Q: How does this 72-residue minibinder sit on its target, a nitroreductase from the Terrabacteria group?

Target: MNDWQKRNQQVIEDFRAHAGHVEGWSPLVLITMKGAKTGQERIVPLMRVQDGDRVLAVASKGGSPKHPEWYNNLVANPDVTVENGHDTYPATARILTGTEREKAFELAAKVFPPYAEYQQKTSREIPVFAIERTAK

Starting design: SPSRLYRYITRRFGELRREGFVKPARNFQLQFVNDNAPLLERAETDPAAYDAIVAEFESYIAAFARRMRRHR

A: Binder helix 1 lies against target Asp3 and Trp4. Helix 2 runs across the site, from the target's Trp25 loop past Pro45 to Lys61 and Trp70, while helix 3 meets the target stretch from Phe112 to Lys121. Every structure here, and every gain, loss or tie, is computed rather than measured. Each candidate is compared with the reference, the best design so far, initially this one.

Q: What does Leu30→Ile do in binder helix 2?

A: Leu30 rests against target Trp25, Pro45 and Leu46. Predicted affinity falls with the mutation. Isoleucine keeps Trp25 and Pro45 but trades Leu46 for target Val11, so branching nearer the backbone probably suits this hydrophobic patch less well.

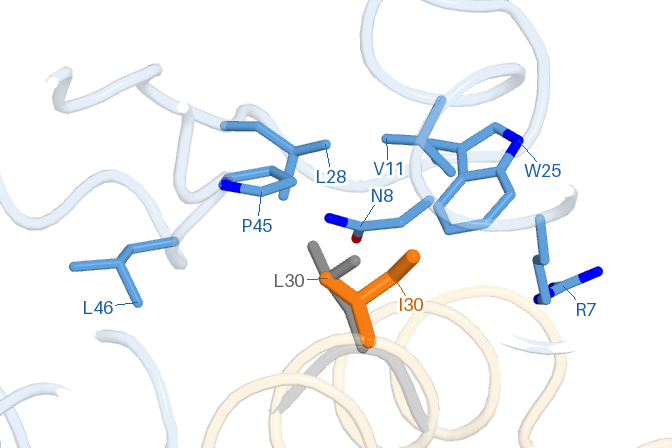
Leu30→Ile near target Val11, Trp25, Pro45 and Leu46, with the old side chain gray, the new one orange and target residues blue. The close-ups each come from a single predicted structure, whose polar contacts are dashed; the text goes by what most predictions agree on, which may be fewer bonds.

Q: And Leu40→Ala, farther along that helix?

A: Leu40 contacts target Trp4. With alanine, predicted affinity falls sharply, and the binder cannot be placed reliably. A methyl group is probably too small to cover the indole ring.

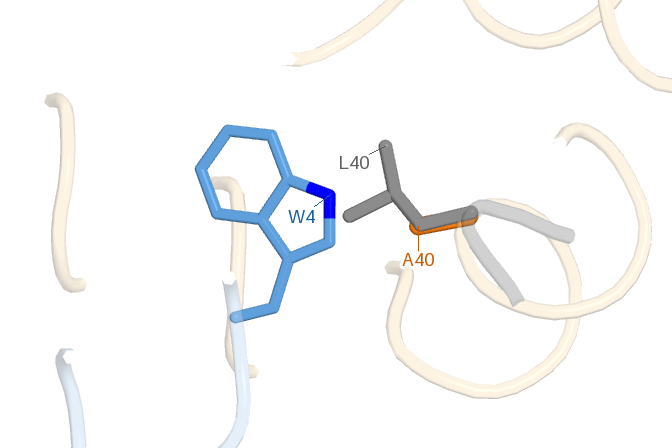
Leu40→Ala beside target Trp4.

Q: What about Phe64→Ile in binder helix 3?

A: Phe64 lies against target Phe112 and Pro114. This candidate's predicted affinity falls. Isoleucine finds no lasting contact, and binder Gln31 loses its hydrogen bond to target Tyr115. The aromatic ring seems to supply reach that isoleucine lacks.

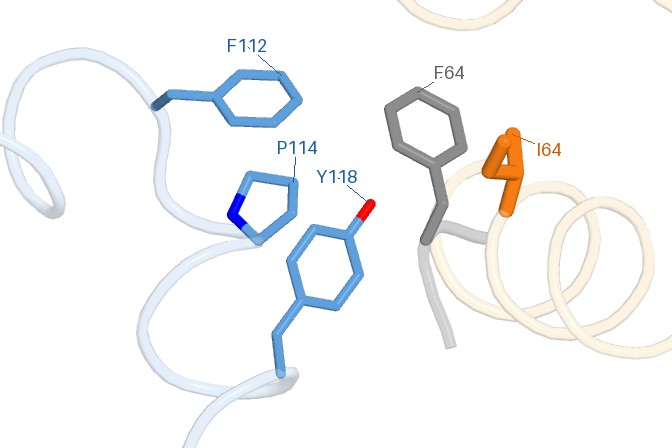
Phe64→Ile with target Phe112, Pro114 and Tyr118.

Q: How does Asn27→Asp fare in helix 2?

A: Asn27 hydrogen-bonds to target Ser26 and touches Met47 and Phe112. Predicted affinity falls. Aspartate still bonds to Ser26 but leaves Phe112, and binder Arg26 lets go of target Gly24. A charge may be unwelcome beside these nonpolar side chains.

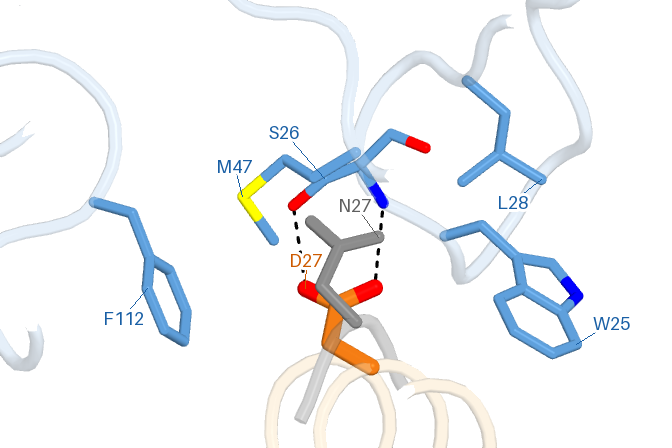
Asn27→Asp among target Ser26, Met47 and Phe112.

Q: What if Leu30→Ile is combined with Asp35→Ile, also in helix 2?

A: Leu30 sits in the target's Trp25 patch, while Asp35 touches target Pro68 and hydrogen-bonds to Trp70 and the Lys61 backbone. There is a large fall in predicted affinity, with no dependable binding arrangement. Since Leu30→Ile alone costs less, losing aspartate's hydrogen bonds probably adds to the damage.

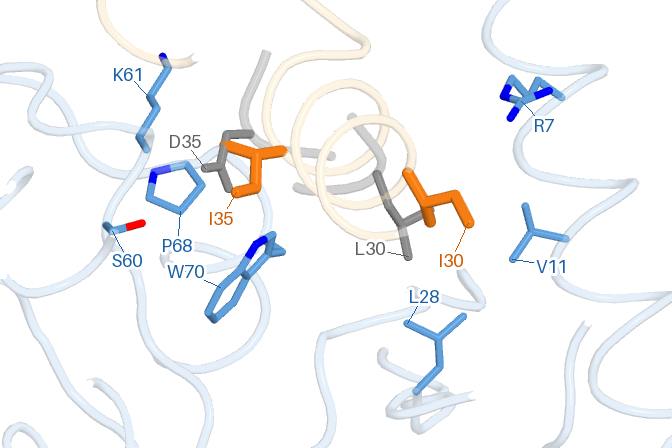
Asp35→Ile and Leu30→Ile with target Val11, Leu28, Lys61 and Trp70.

Q: What happens with Gln31→Trp, in the same helix?

A: Gln31 touches target Phe112 and hydrogen-bonds to Tyr115. Here predicted affinity falls. Tryptophan lies against target Leu28, Leu46 and Met47 instead, and binder Asn27 loses its contact with Met47. The new packing apparently fails to repay the lost hydrogen bond and disturbed neighbours.

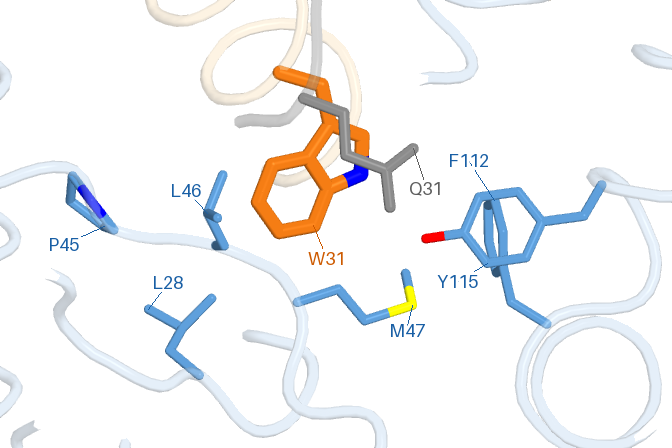
Gln31→Trp amid target Leu28, Leu46, Met47, Phe112 and Tyr115.

Q: And Phe28→Trp?

A: Phe28, in binder helix 2, only grazes target Phe112 and Tyr118. Predicted affinity falls steeply. The complex is too uncertain to read contacts from, but there may be no room for a larger ring.

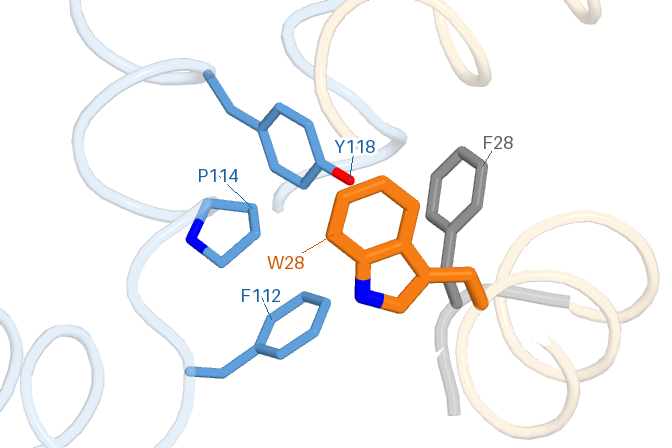
Phe28→Trp near target Phe112, Pro114 and Tyr118.

Q: What comes of Val33→Ile?

A: Val33, also in helix 2, leans on target Trp4. Predicted affinity is about the same, so the reference keeps valine. Isoleucine touches the same ring, suggesting that the extra carbon fits but adds little.

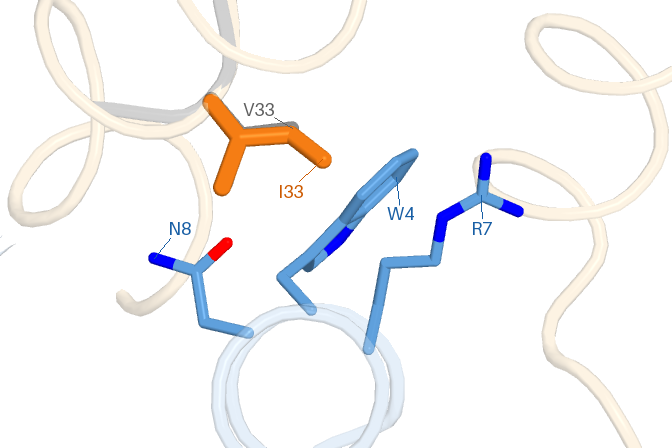
Val33→Ile beside target Trp4, Arg7 and Asn8.

Q: How about Leu5→Tyr in helix 1 together with Leu30→Gly?

A: Leu5 touches target Trp4, and Leu30 touches target Trp25, Pro45 and Leu46. Predicted affinity falls a long way, and no trustworthy placement emerges. Glycine would remove packing and could loosen helix 2, but neither mutation appears alone, so the blame cannot be assigned.

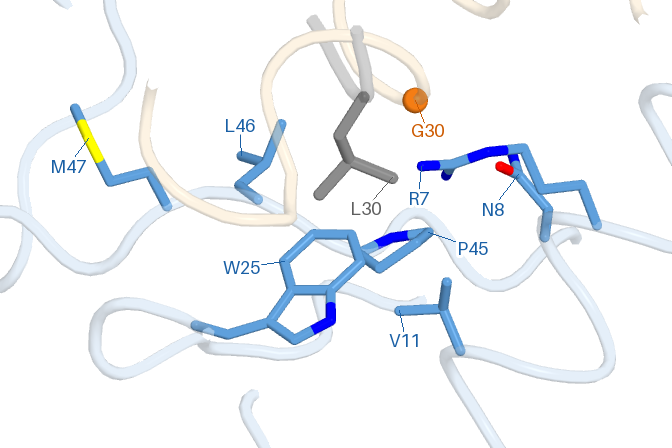
Leu30→Gly laid onto the reference's pose, near target Trp25, Pro45 and Leu46.

Q: What does Arg67→Ala do in helix 3?

A: Arg67 lies along target Pro113, Pro114 and Glu117. Predicted affinity rises, and this candidate becomes the reference. Alanine still touches Pro114 and Glu117, while binder Ala63 gains contact with target Lys121. A small, helix-favoring residue may let helix 3 settle more comfortably.

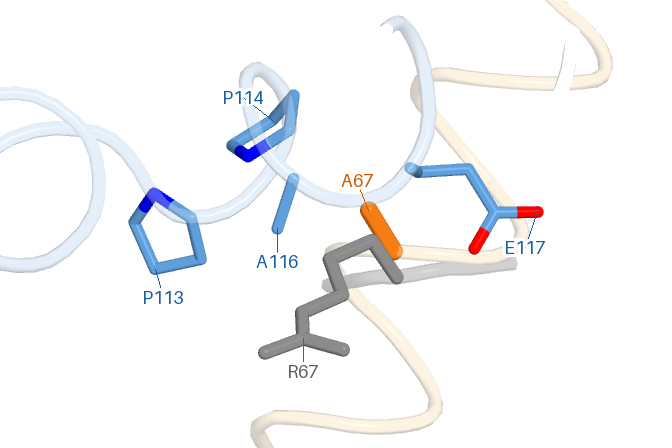
Arg67→Ala against target Pro113, Pro114 and Glu117.

Q: With Ala67 in place, what about Asp35→Leu?

A: Asp35 hydrogen-bonds to target Trp70 and the Lys61 backbone. Replacing it makes predicted affinity fall sharply. Leucine fits against target Ser60, Lys61, Pro68 and Trp70 without those bonds, and binder Glu56 loses its salt bridge to Lys61. Both hydrophobic replacements point to a site that needs a polar partner.

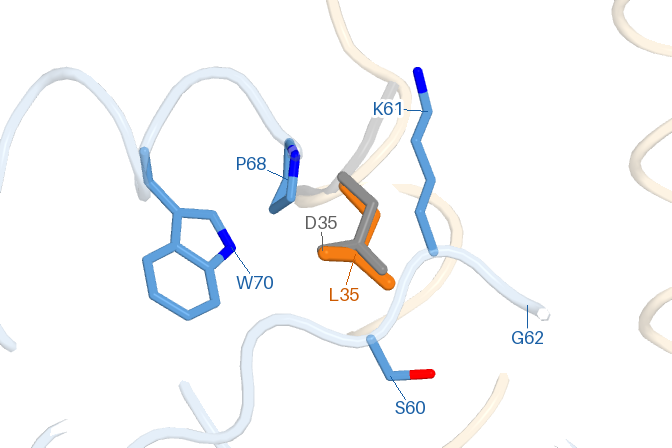
Asp35→Leu among target Ser60, Lys61, Pro68 and Trp70.

Q: And Ala63→Glu in helix 3?

A: Ala63 sits against target Tyr118 and Lys121. The result is a fall in predicted affinity. Glutamate touches both without forming a salt bridge to the lysine, and binder Arg66 loses its bridge to target Glu117. The longer, charged side chain probably disturbs a close fit.

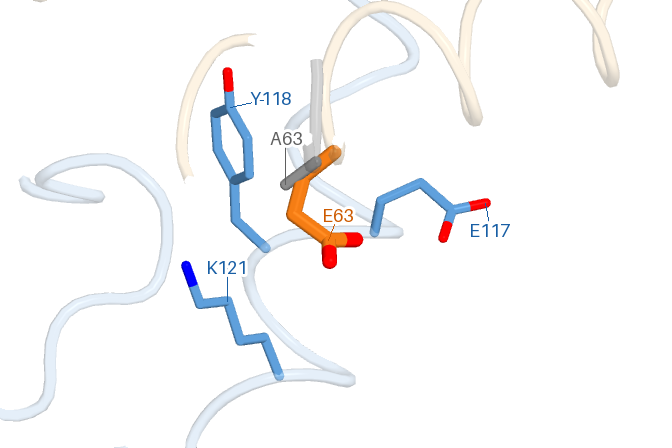
Ala63→Glu with target Glu117, Tyr118 and Lys121.

Q: How does Arg26→Lys compare?

A: Arg26, in binder helix 2, touches target Gly24 and Trp25 and hydrogen-bonds to the Gly24 backbone. Predicted affinity holds roughly level, and arginine stays. Lysine makes the same contacts, so either long, positive side chain seems to serve.

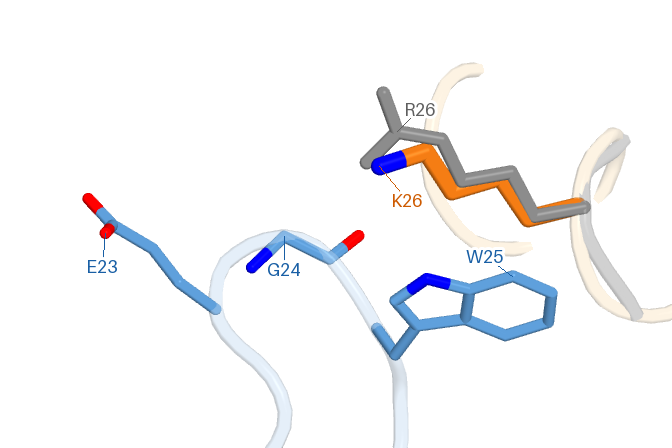
Arg26→Lys beside target Glu23, Gly24 and Trp25.

Q: What about Leu39→Glu with Glu44→Tyr, both in helix 2?

A: Leu39 has no persistent target contact, and Glu44 merely brushes target Asn2 and Trp4. Predicted affinity rises, so both mutations enter the reference. Glu39 forms a salt bridge with target Lys61. Tyr44 lies against target Asn2, Asp3 and Trp4, hydrogen-bonding to the side chain and backbone of Asp3. Either the charge pairing or the tyrosine's contacts could explain the gain, and no candidate separates them.

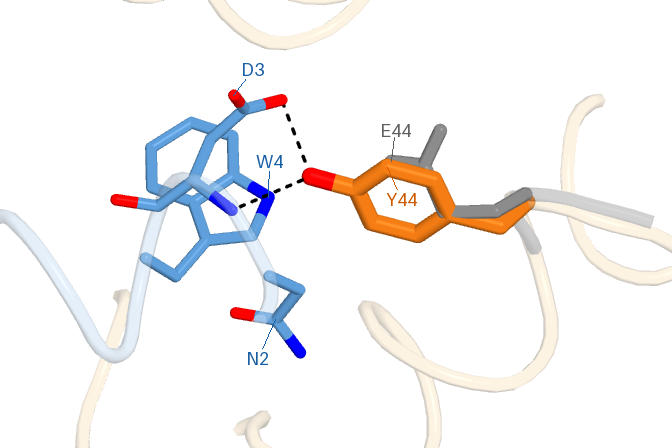
Glu44→Tyr with target Asn2, Asp3 and Trp4.

Q: What does Lys23→Leu do, early in helix 2?

A: Lys23 rests on target Gly24 and Trp25. With leucine, predicted affinity falls. Only the Trp25 contact remains, and a hydrophobic side chain may be a poor match for this spot.

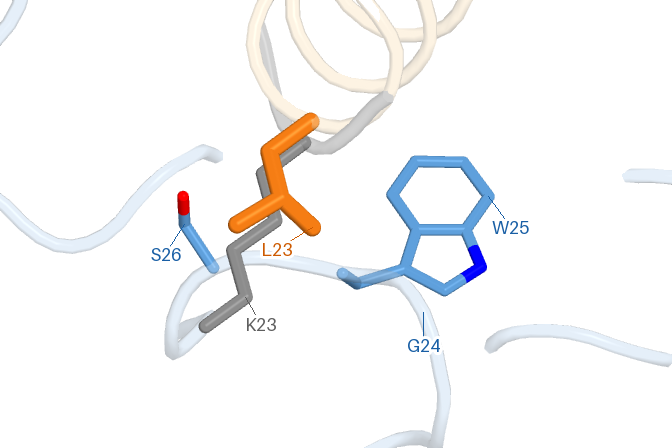
Lys23→Leu near target Gly24, Trp25 and Ser26.

Q: And Lys23→Glu?

A: This replaces the same lysine on target Gly24 and Trp25. Predicted affinity is essentially unchanged, and lysine stays. Glutamate also touches only Trp25, so losing Gly24 cannot by itself explain leucine's result. Polarity seems to matter more than the sign of the charge.

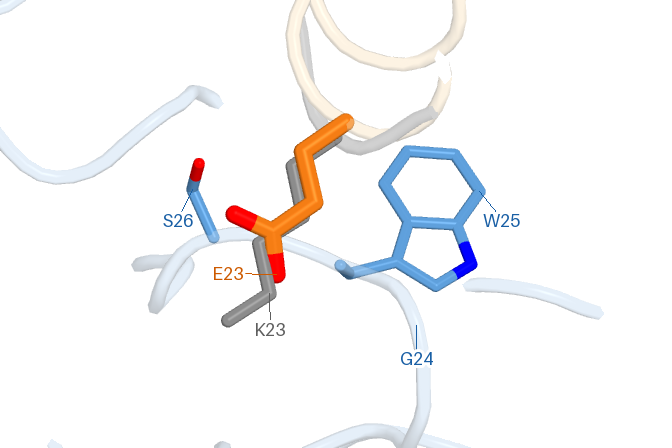
Lys23→Glu near target Gly24, Trp25 and Ser26.

Q: What happens with Phe28→Ala?

A: Phe28 makes only glancing contact with target Phe112 and Tyr118. Predicted affinity rises, and Ala28 joins the reference. Alanine hardly reaches Phe112, but binder Tyr60 gains a hydrogen bond to target Tyr118. Taken with the tryptophan result, this suggests that bulk here obstructs neighbouring contacts.

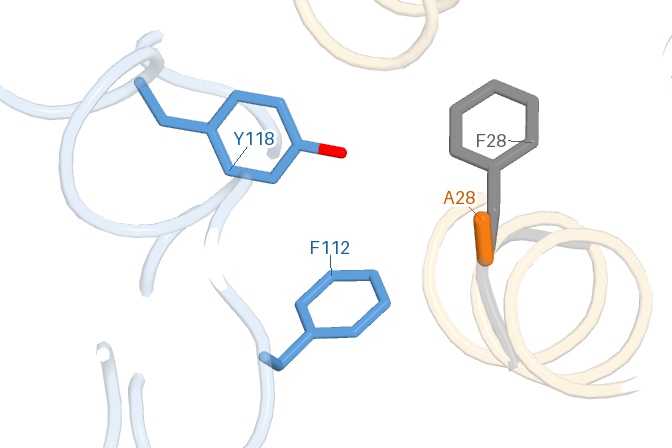
Phe28→Ala beside target Phe112 and Tyr118.

Q: How does Tyr6→Phe fare in helix 1?

A: Tyr6 lies against target Asp3 and Trp4. Predicted affinity hardly moves, so tyrosine remains. Phenylalanine keeps both contacts and adds target Arg7, while binder Ser3 loses a hydrogen bond to Asp3. The hydroxyl appears dispensable.

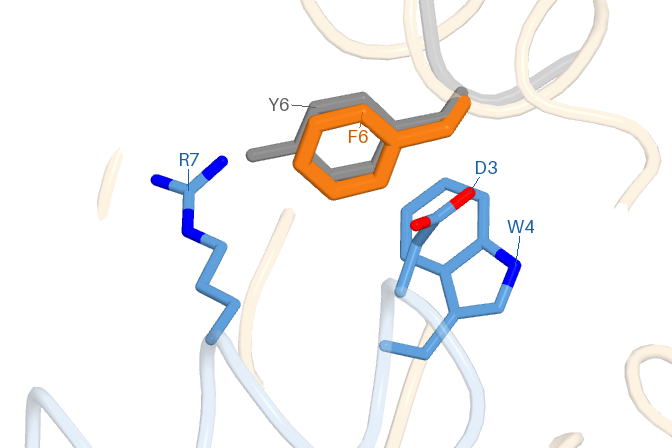
Tyr6→Phe with target Asp3, Trp4 and Arg7.

Q: And Glu56→Asp in helix 3?

A: In the current reference, Glu56 hydrogen-bonds to target Ser64. Predicted affinity stays about level, and the reference stands. The shorter aspartate has no stable target contact, which suggests that this bond contributes little.

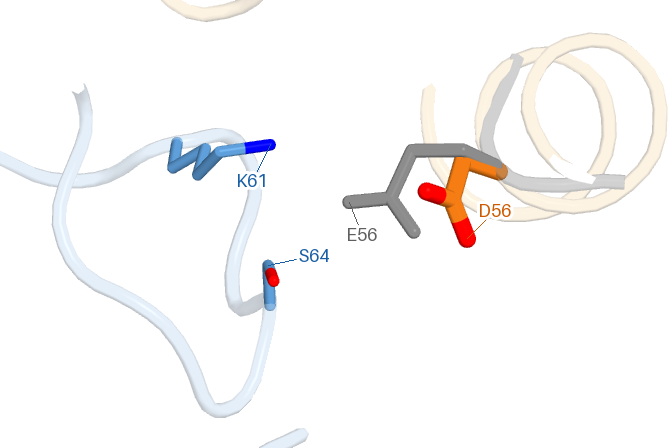
Glu56→Asp near target Lys61 and Ser64.

Q: Which design ranks best overall?

A: The one carrying Phe28→Ala, Leu39→Glu, Glu44→Tyr and Arg67→Ala. Its predicted affinity is far above the starting design's, and its interface is modelled with confidence.

Final design: SPSRLYRYITRRFGELRREGFVKPARNAQLQFVNDNAPELERAYTDPAAYDAIVAEFESYIAAFARAMRRHR

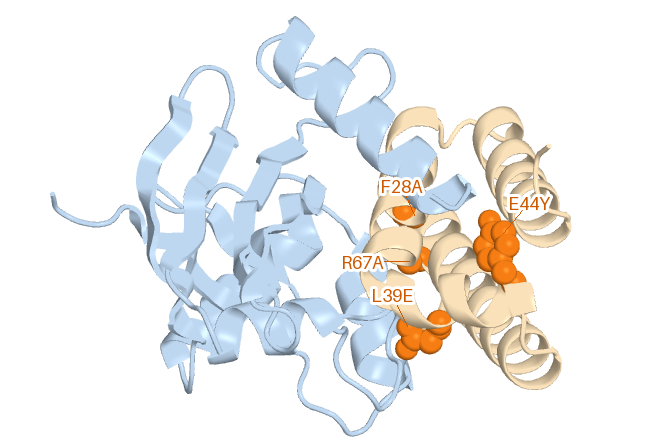
The final complex, with the target pale blue, the binder pale orange and the side chains that differ from the start as orange spheres.

Q: What does this target want from a binder?

A: The predictions favor a helix 2 that combines hydrophobic packing with well-placed polar groups. Binder Leu30 covers the patch around target Trp25 and Pro45, and binder Leu40 covers target Trp4. Binder Asp35 bonds to target Trp70 and the Lys61 backbone, while binder Asn27 and Gln31 offer neutral hydrogen-bonding partners to target Ser26 and Tyr115. On helix 3, aromatic Phe64 reaches target Phe112 and Pro114.

They also favor small side chains at binder positions 28, 63 and 67, and the pair Glu39 and Tyr44, facing target Lys61 and Asp3 respectively. Binder positions 6, 26, 33 and 56 tolerate conservative mutations, and position 23 accepts either charge.

For predicted affinity, the changes to avoid in the binder are hydrophobic replacements at 35 or 23, shrinking Leu40, isoleucine at 30 or 64, tryptophan at 28 or 31, and acidic side chains at 27 or 63.